# The interface between a nanobody and a HicA toxin

The target is a bacterial toxin of the HicA family, part of a type II toxin-antitoxin system. Its binding site combines a helical face bearing Phe65, Tyr66, Tyr69, Lys72, Ile73 and Lys76 with a strand containing Leu53, Ile54 and Pro56, and neighboring loops.

Target sequence: MTSVEKLFDRFLNCPSGLRYVEIERVLIYVGFQKILAKGSHVKFKHCNLKSDLIIPVHGNDCKSFYKIYVAKIVKKLMYEKSKK

Starting nanobody: DVQLVESGGGLVQPGGSLRLSCAYSGSISGDYIMDWYRQAPGKERELVAGILTLADSPADSTNYADSVKGRFTISRDSAKNTVYLQMNSLKPEDTAVYYCNAQVDIDDDYYAYWGQGTQVTVSS

Modelled complex:
């Protein structure tokens, strides 16, 4: 299992244990594109989402509840892909 | 679709209070985040406070920027489809347009919405 695959497993099991930069690596790994880093938030686009994800970042990290919410979105995205 | 309408802005003296409302229309059936951002003239939009509601959890989680902790309180009233920002001990540096932002799950799709903003001016 590659390092990013191990990181993805950690993200799915315990997203709040990851730093923001690790969240970003996982999002890129699963097909998100970082499209805007302006002000206090970063946006991520995915071809299977109707809207961009918005993650507020302060310093080098974001609050845990954004990590938890983003993990729920990614899980749902992966489930919908497997059904099709 | 969801529409967000902010209200409650205005002119207030330093040390005063305001309560902002973000009323949302439409149906929100799943998990969601409601955030308040603010933008002063010539500056970037910055996070002020946020509230996370999970459908499978009895309690909301809240988040505050360091600059507003202890002065601002975010809350919600789901019966009124409204999220509030109670702003106490206001300072001139709180002067900005305040926007609400929703990140919501509707029918297994993810959506993000922004309101039009409400002006808050703190001046003597």
């Amino acid at each position: 299992m590659t390092s990013v695959e191990k990181l993805f497993d950690r993200f799915l099991n315990c997203p709040s244990g990851l730093r923001y930069v690790e969240i970003e690596r996982v999002l890129i790994y699963v097909g998100f594109q970082k499209i805007l880093a302006k002000g206090s938030h970063v946006k991520f686009k995915h071809c299977n989402l109707k809207s961009d994800l918005i993650i507020p970042v302060h310093g080098n990290d974001c609050k845990s509840f954004y990590k938890i919410y983003v993990a729920k979105i990614v899980k749902k995205l992966m489930y919908e892909k497997s059904k099709k | 679709d969801v529409q967000l309408v902010e209200s409650g802005g205005g002119l207030v003296q330093p040390g005063g209070s305001l309560r902002l409302s973000c009323a949302y229309s439409g149906s929100i059936s799943g998990d969601y985040i409601m955030d308040w951002y603010r933008q002063a003239p010539g500056k970037e939009r910055e996070l002020v406070a946020g509230i996370l509601t999970l459908a499978d959890s009895p309690a909301d989680s809240t988040n505050y920027a360091d600059s507003v902790k202890g002065r601002f309180t975010i809350s919600r009233d789901s019966a009124k489809n409204t999220v509030y920002l109670q702003m106490n001990s206001l300072k001139p540096e709180d002067t900005a347009v305040y926007y609400c932002n929703a990140q919501v799950d509707i029918d297994d799709d993810y959506y993000a919405y922004w309101g039009q903003g409400t002006q808050v001016t703190v001046s003597s």

All structures and binding effects described here are computed, and none has been tested by experiment. Residues are numbered sequentially along each chain, not by an antibody scheme. Mutations are always in the nanobody, and each variant is compared with its parent, the best design up to that point.

## CDR3 and CDR1 at the strand and helix

The first variant combines Q103E and D105Q in CDR3. Gln103 lies against target Ile54 and hydrogen-bonds to its backbone, while Asp105 forms a salt bridge with target Lys76. Predicted binding is far weaker, and no reliable pose emerges. Glutamate lacks glutamine's side-chain hydrogen-bond donor, and Gln105 cannot form a salt bridge, so either mutation could be responsible.

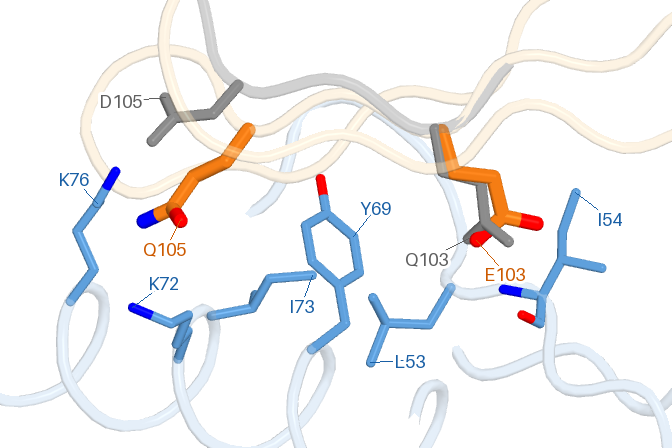
Q103E and D105Q laid onto the parent's pose near target Ile54, Tyr69 and Lys76, with old side chains gray, new ones orange and target residues blue. Here and below, any dashes link polar atoms that lie close in one sampled model; the discussion ignores those that don't recur across predictions.

I33F enlarges a CDR1 residue nestled against target Phe65, Tyr66 and Tyr69, and Y111E replaces a CDR3 ring resting on target Lys50. The pair is predicted to be severely damaging, with no dependable placement of the nanobody. Phenylalanine may crowd the aromatic cluster, or glutamate may be a poor substitute for the ring.

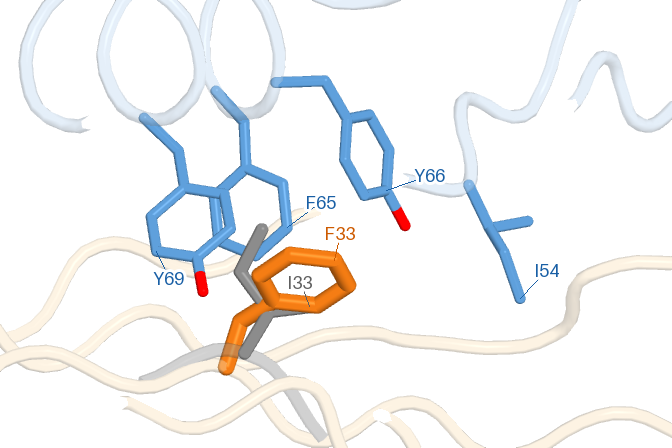
I33F beside target Phe65, Tyr66 and Tyr69.

Next, N101D alters a CDR3 residue that only grazes target Ile54, while Y111D removes the ring beside target Lys50. This variant is far inferior by the score and has no settled pose. An acid near a lysine evidently guarantees nothing, although a charge near the nonpolar isoleucine could also be at fault.

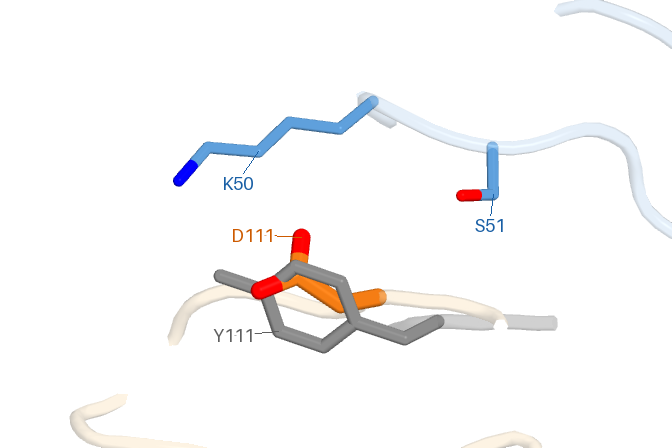
Y111D near target Lys50 and Ser51.

P58R changes a CDR2 residue with no lasting target contact. It comes with Y110H, at a CDR3 position surrounded by target Leu49, Ser51, Leu53, Tyr69 and Ile73. Predicted binding is stronger, and this variant becomes the parent. Arg58 stays clear of the target. His110 gives up Ile73 but hydrogen-bonds to target Tyr69 and the Asp52 backbone, and its main chain pairs with that of Ser51. A compact polar ring plausibly suits a pocket with both nonpolar walls and hydrogen-bonding groups.

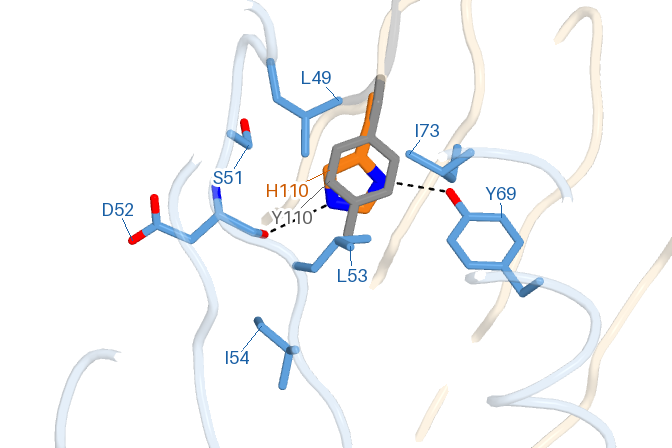
Y110H among target Leu49, Ser51, Asp52, Leu53, Tyr69 and Ile73.

## CDR2 and its neighbors along the helix

G50K and D56N alter CDR2 residues that, in this parent, just brush target Phe65 and Lys72, respectively. The combination is predicted to be highly damaging and leaves the pose uncertain. There may be no room for lysine where glycine sat, and asparagine removes a charge complementary to Lys72.

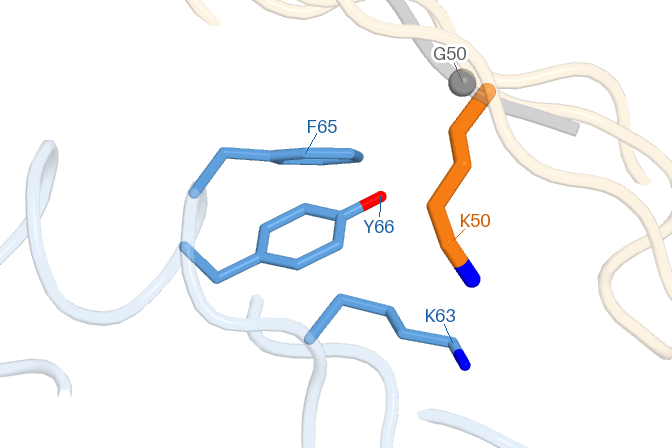
G50K near target Lys63, Phe65 and Tyr66.

Leu52 in CDR2 contacts target Phe65 and Tyr69, and Ala112 in CDR3 makes a main-chain hydrogen bond to target Ser51. With L52I and A112H, the design is inferior by the score. His112 keeps that bond and adds contacts with target Asp52 and Ile54, but Ile52 no longer reaches Tyr69. Elsewhere, the nanobody's Arg45 and His110 lose backbone bonds to target Ser40 and Ser51.

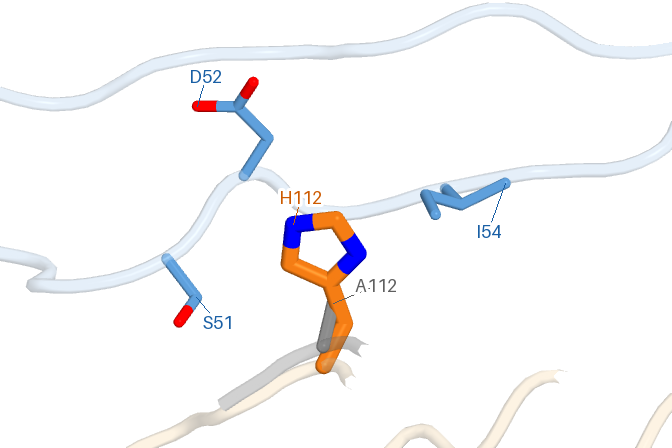
A112H beside target Ser51, Asp52 and Ile54.

Q103L alone replaces the glutamine that bonds to the target Ile54 backbone and leans on Tyr69. Predicted binding is weaker. The nanobody adopts a different pose, with Leu103 against target Ala71, Lys72 and Lys75, which suggests that the glutamine's hydrogen bond helps fix the original orientation.

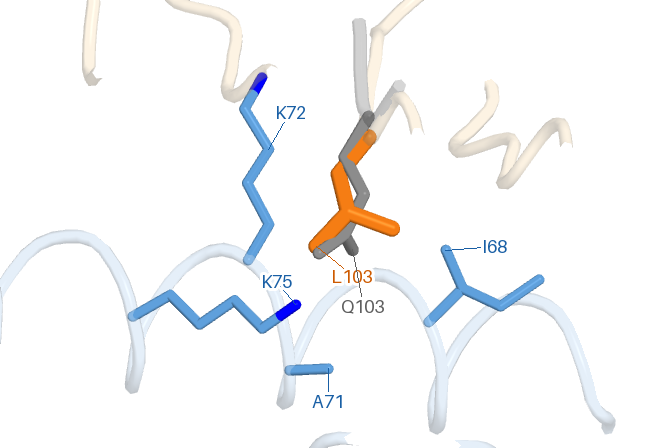
Q103L near target Ala71, Lys72 and Lys75, with the parent laid onto the new pose.

I33S shrinks the side chain that meets target Phe65, Tyr66 and Tyr69. The variant is far inferior by the score. Ser33 retains only a glancing contact with Tyr66, and a new salt bridge from the nanobody's Asp109 to target Lys50 does not compensate. The aromatic cluster appears to need a nonpolar partner here.

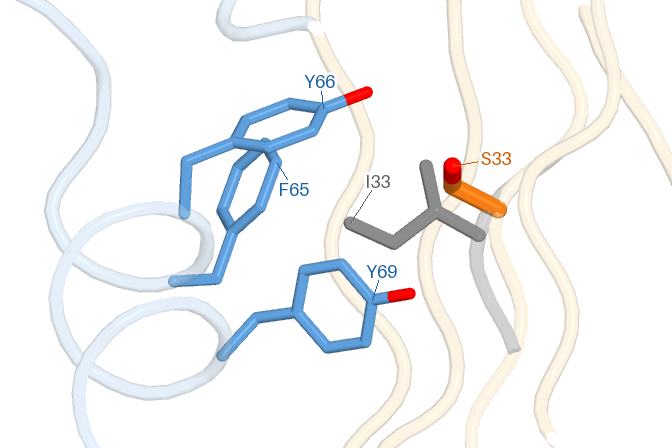
I33S facing target Phe65, Tyr66 and Tyr69.

## The strand edge and the adjoining pocket

Q103D puts a short acid in place of the amide bonded to the target Ile54 backbone. Predicted binding is much weaker, with no trustworthy pose. Like leucine and glutamate, aspartate normally cannot donate a side-chain hydrogen bond, which may explain why all three fare poorly.

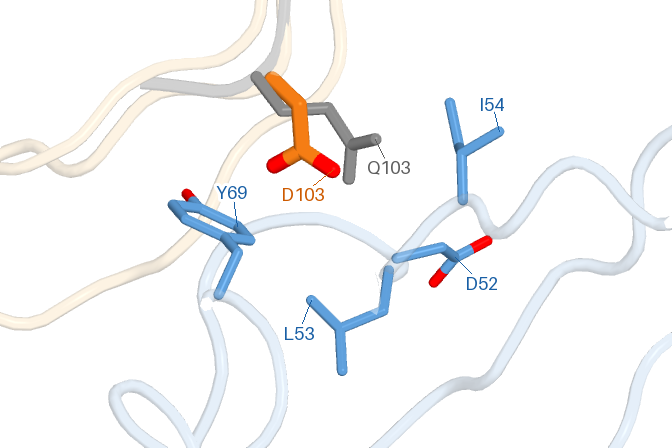
Q103D laid onto the parent's pose near target Leu53, Ile54 and Tyr69.

H110Y restores tyrosine where histidine bonds to target Ser51, Asp52 and Tyr69, leaving Arg58 in place. The reversion is predicted to be damaging. Tyr110 regains target Ile73 but loses those hydrogen bonds. This isolates position 110 and supports crediting histidine for the earlier gain.

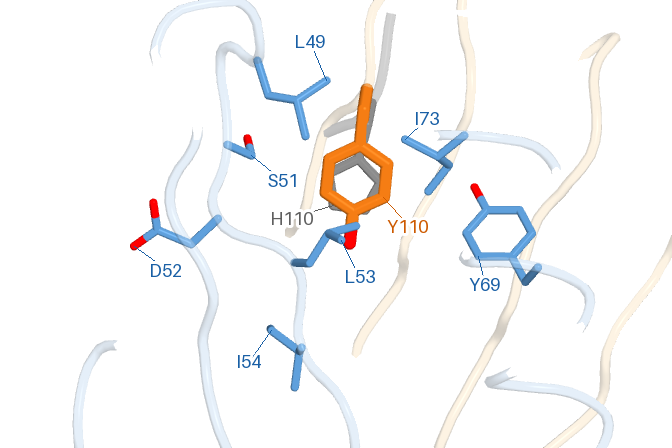
H110Y among target Leu49, Ser51, Asp52, Leu53, Tyr69 and Ile73.

L52V shortens the residue touching target Phe65 and Tyr69. It is predicted to be tolerated, with essentially no change, and the parent is retained. Val52 contacts only Phe65, so leucine's reach to Tyr69 seems dispensable. The same backbone bonds disappear as with L52I and A112H, so their loss alone is unlikely to explain that pair's decline.

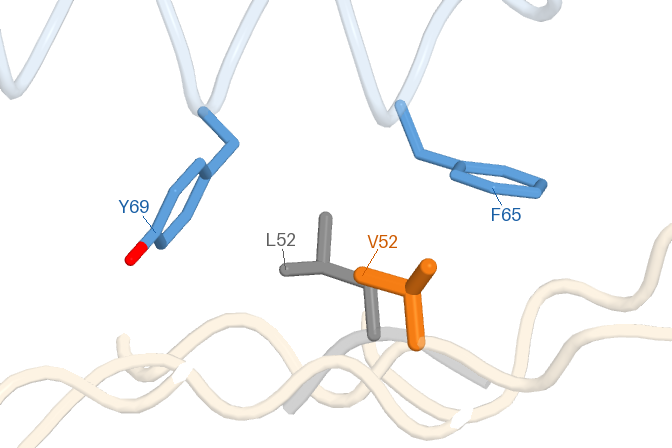
L52V beside target Phe65 and Tyr69.

Q103E now appears with D105E, which lengthens the acid paired with target Lys76. The result is far inferior by the score, and the model finds no convincing pose. Position 105 keeps its charge this time, so suspicion falls on losing the Gln103 amide at target Ile54, though the mutations are not separated.

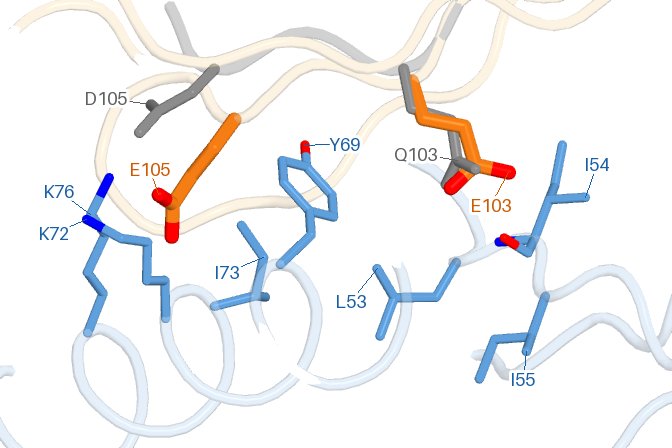
Q103E and D105E laid onto the parent's pose near target Ile54, Tyr69 and Lys76.

H110W enlarges the ring in the pocket, and A112N adds an amide to the residue bonded to target Ser51. Together they give weaker predicted binding. Both new residues bond to the target Asp52 backbone, but Trp110 lacks histidine's bonds to Ser51 and Tyr69. Extra bulk may be a poor trade for that polar fit.

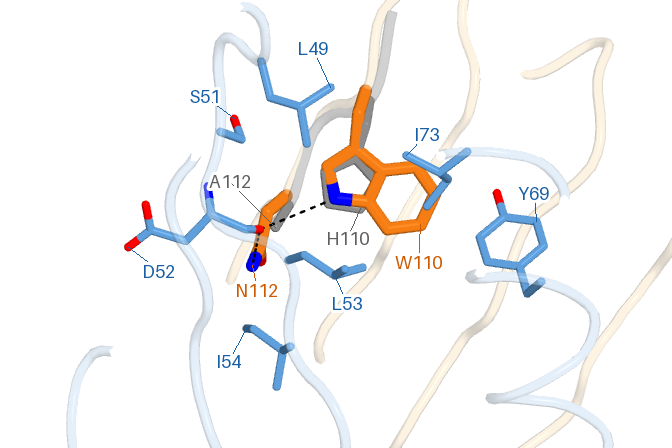
H110W and A112N near target Ser51, Asp52, Leu53, Ile54 and Tyr69.

D31W replaces a CDR1 acid that starts out against target Tyr69 and paired with Lys72, while H110I removes the pocket's polar ring. The predicted damage is severe, and the pose is unresolved. Both mutations remove polar interactions, and their shares cannot be distinguished.

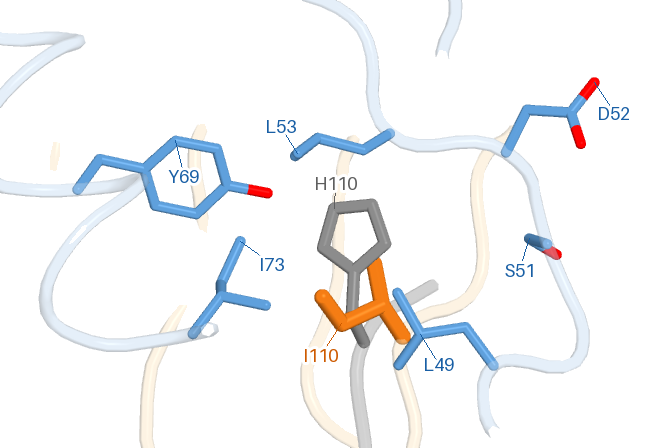
H110I among target Leu49, Ser51, Leu53, Tyr69 and Ile73.

## The helical face and its margins

T53V changes a CDR2 residue without a steady target partner, and D105I removes the salt bridge to target Lys76. This variant is superior by the score and becomes the parent. Val53 still makes no steady contact, whereas Ile105 settles against target Tyr69 and Ile73, and the neighboring Val104 gains a main-chain hydrogen bond to Tyr69. Covering this nonpolar patch may be worth more than an exposed ion pair, though T53V could contribute indirectly.

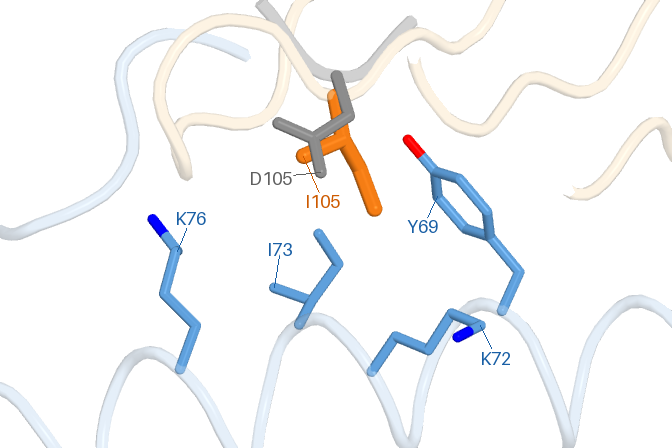
D105I beside target Tyr69, Lys72, Ile73 and Lys76.

D35S shortens a CDR1 residue that touches and hydrogen-bonds to target Tyr66, and I105M changes the side chain covering Tyr69 and Ile73. Predicted binding is weaker. Ser35 keeps the hydrogen bond but not the close packing, and Met105 contacts Tyr69 without Ile73. Either loss could loosen the fit.

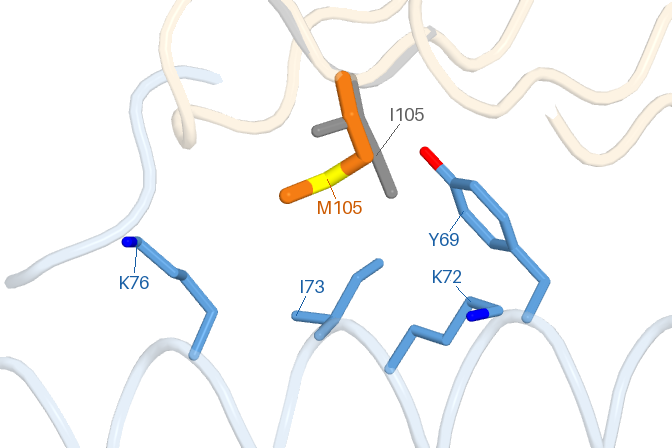
I105M near target Tyr69 and Ile73.

D35F replaces the same partner of target Tyr66, while G50E adds a side chain near Phe65. The design is far inferior by the score. The pose shifts, both new residues meet target Pro56, and Glu50 takes over the bond to Tyr66. Framework residues Glu44 and Leu47 lose their bonds to target Gly39 and Ser40, as though the added bulk displaces the nanobody.

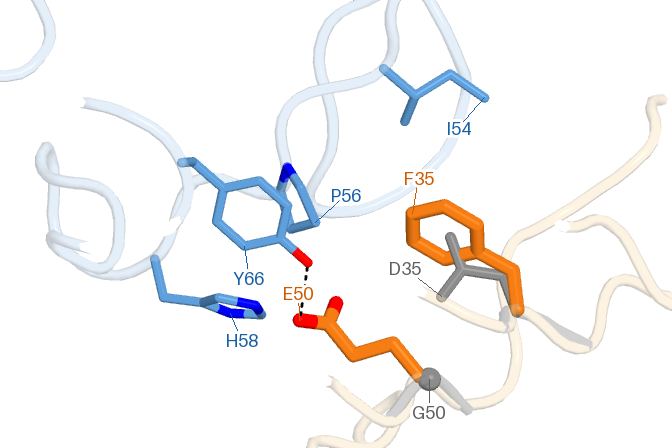
D35F and G50E near target Pro56 and Tyr66, with the parent laid onto the new pose.

D109G removes a side chain resting on target Lys50, and H110L makes the pocket residue aliphatic. The pair is predicted to be very damaging. Leu110 keeps the nonpolar contacts and the main-chain bond to target Ser51, but loses the bonds to Asp52 and Tyr69. Gly109 only skims target Lys76 and may also make the loop more flexible.

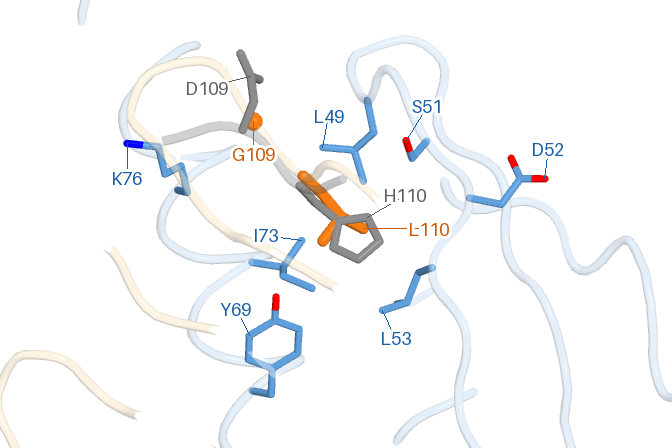
H110L and D109G near target Leu49, Asp52, Leu53, Tyr69 and Lys76.

L52G removes the side chain contacting target Phe65 and Tyr69. The mutation is predicted to be advantageous and is carried forward. Gly52 hardly meets Phe65, but the nanobody's Leu54 now lies against target Phe65 and Ile68, and its Asp56 forms a salt bridge with Lys72. His110 loses its main-chain bond to target Ser51. Glycine probably lets CDR2 settle in a way that valine and isoleucine do not.

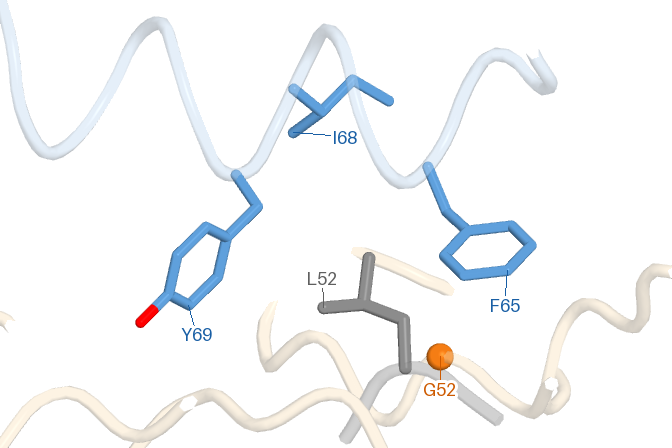
L52G near target Phe65, Ile68 and Tyr69.

## What the target asks of a binder

The best design carries L52G, T53V, P58R, D105I and Y110H. It is far superior to the start by the score, and its interface is predicted with confidence.

Final nanobody: DVQLVESGGGLVQPGGSLRLSCAYSGSISGDYIMDWYRQAPGKERELVAGIGVLADSRADSTNYADSVKGRFTISRDSAKNTVYLQMNSLKPEDTAVYYCNAQVIIDDDHYAYWGQGTQVTVSS

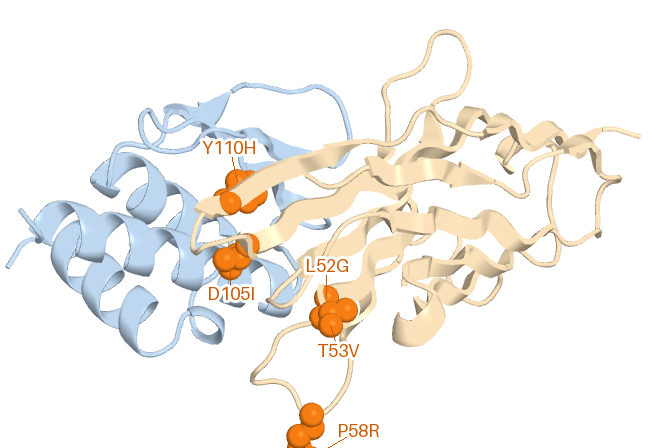
The final complex, with the target pale blue, the nanobody pale orange and side chains that differ from the start as orange spheres.

The predictions favor aliphatic cover for the target's helix: Ile33 against Phe65, Tyr66 and Tyr69, Ile105 against Tyr69 and Ile73, and Leu54 against Phe65 and Ile68, apparently helped by glycine at nanobody position 52. Toward the target's strand they favor well-placed hydrogen bonds, from Gln103 to the Ile54 backbone and from His110 to the Asp52 backbone and Tyr69. The nanobody's Asp35 bonds to target Tyr66, and its Asp31 and Asp56 pair with target Lys72, although none of these acids was varied alone.

The predictions argue against an acid or leucine at position 103, serine at 33 and tyrosine at 110. With less certainty, because the mutations came in pairs, they also disfavor tryptophan or aliphatic residues at 110, phenylalanine at 33 or 35, long charged side chains at 50 and acids at 111.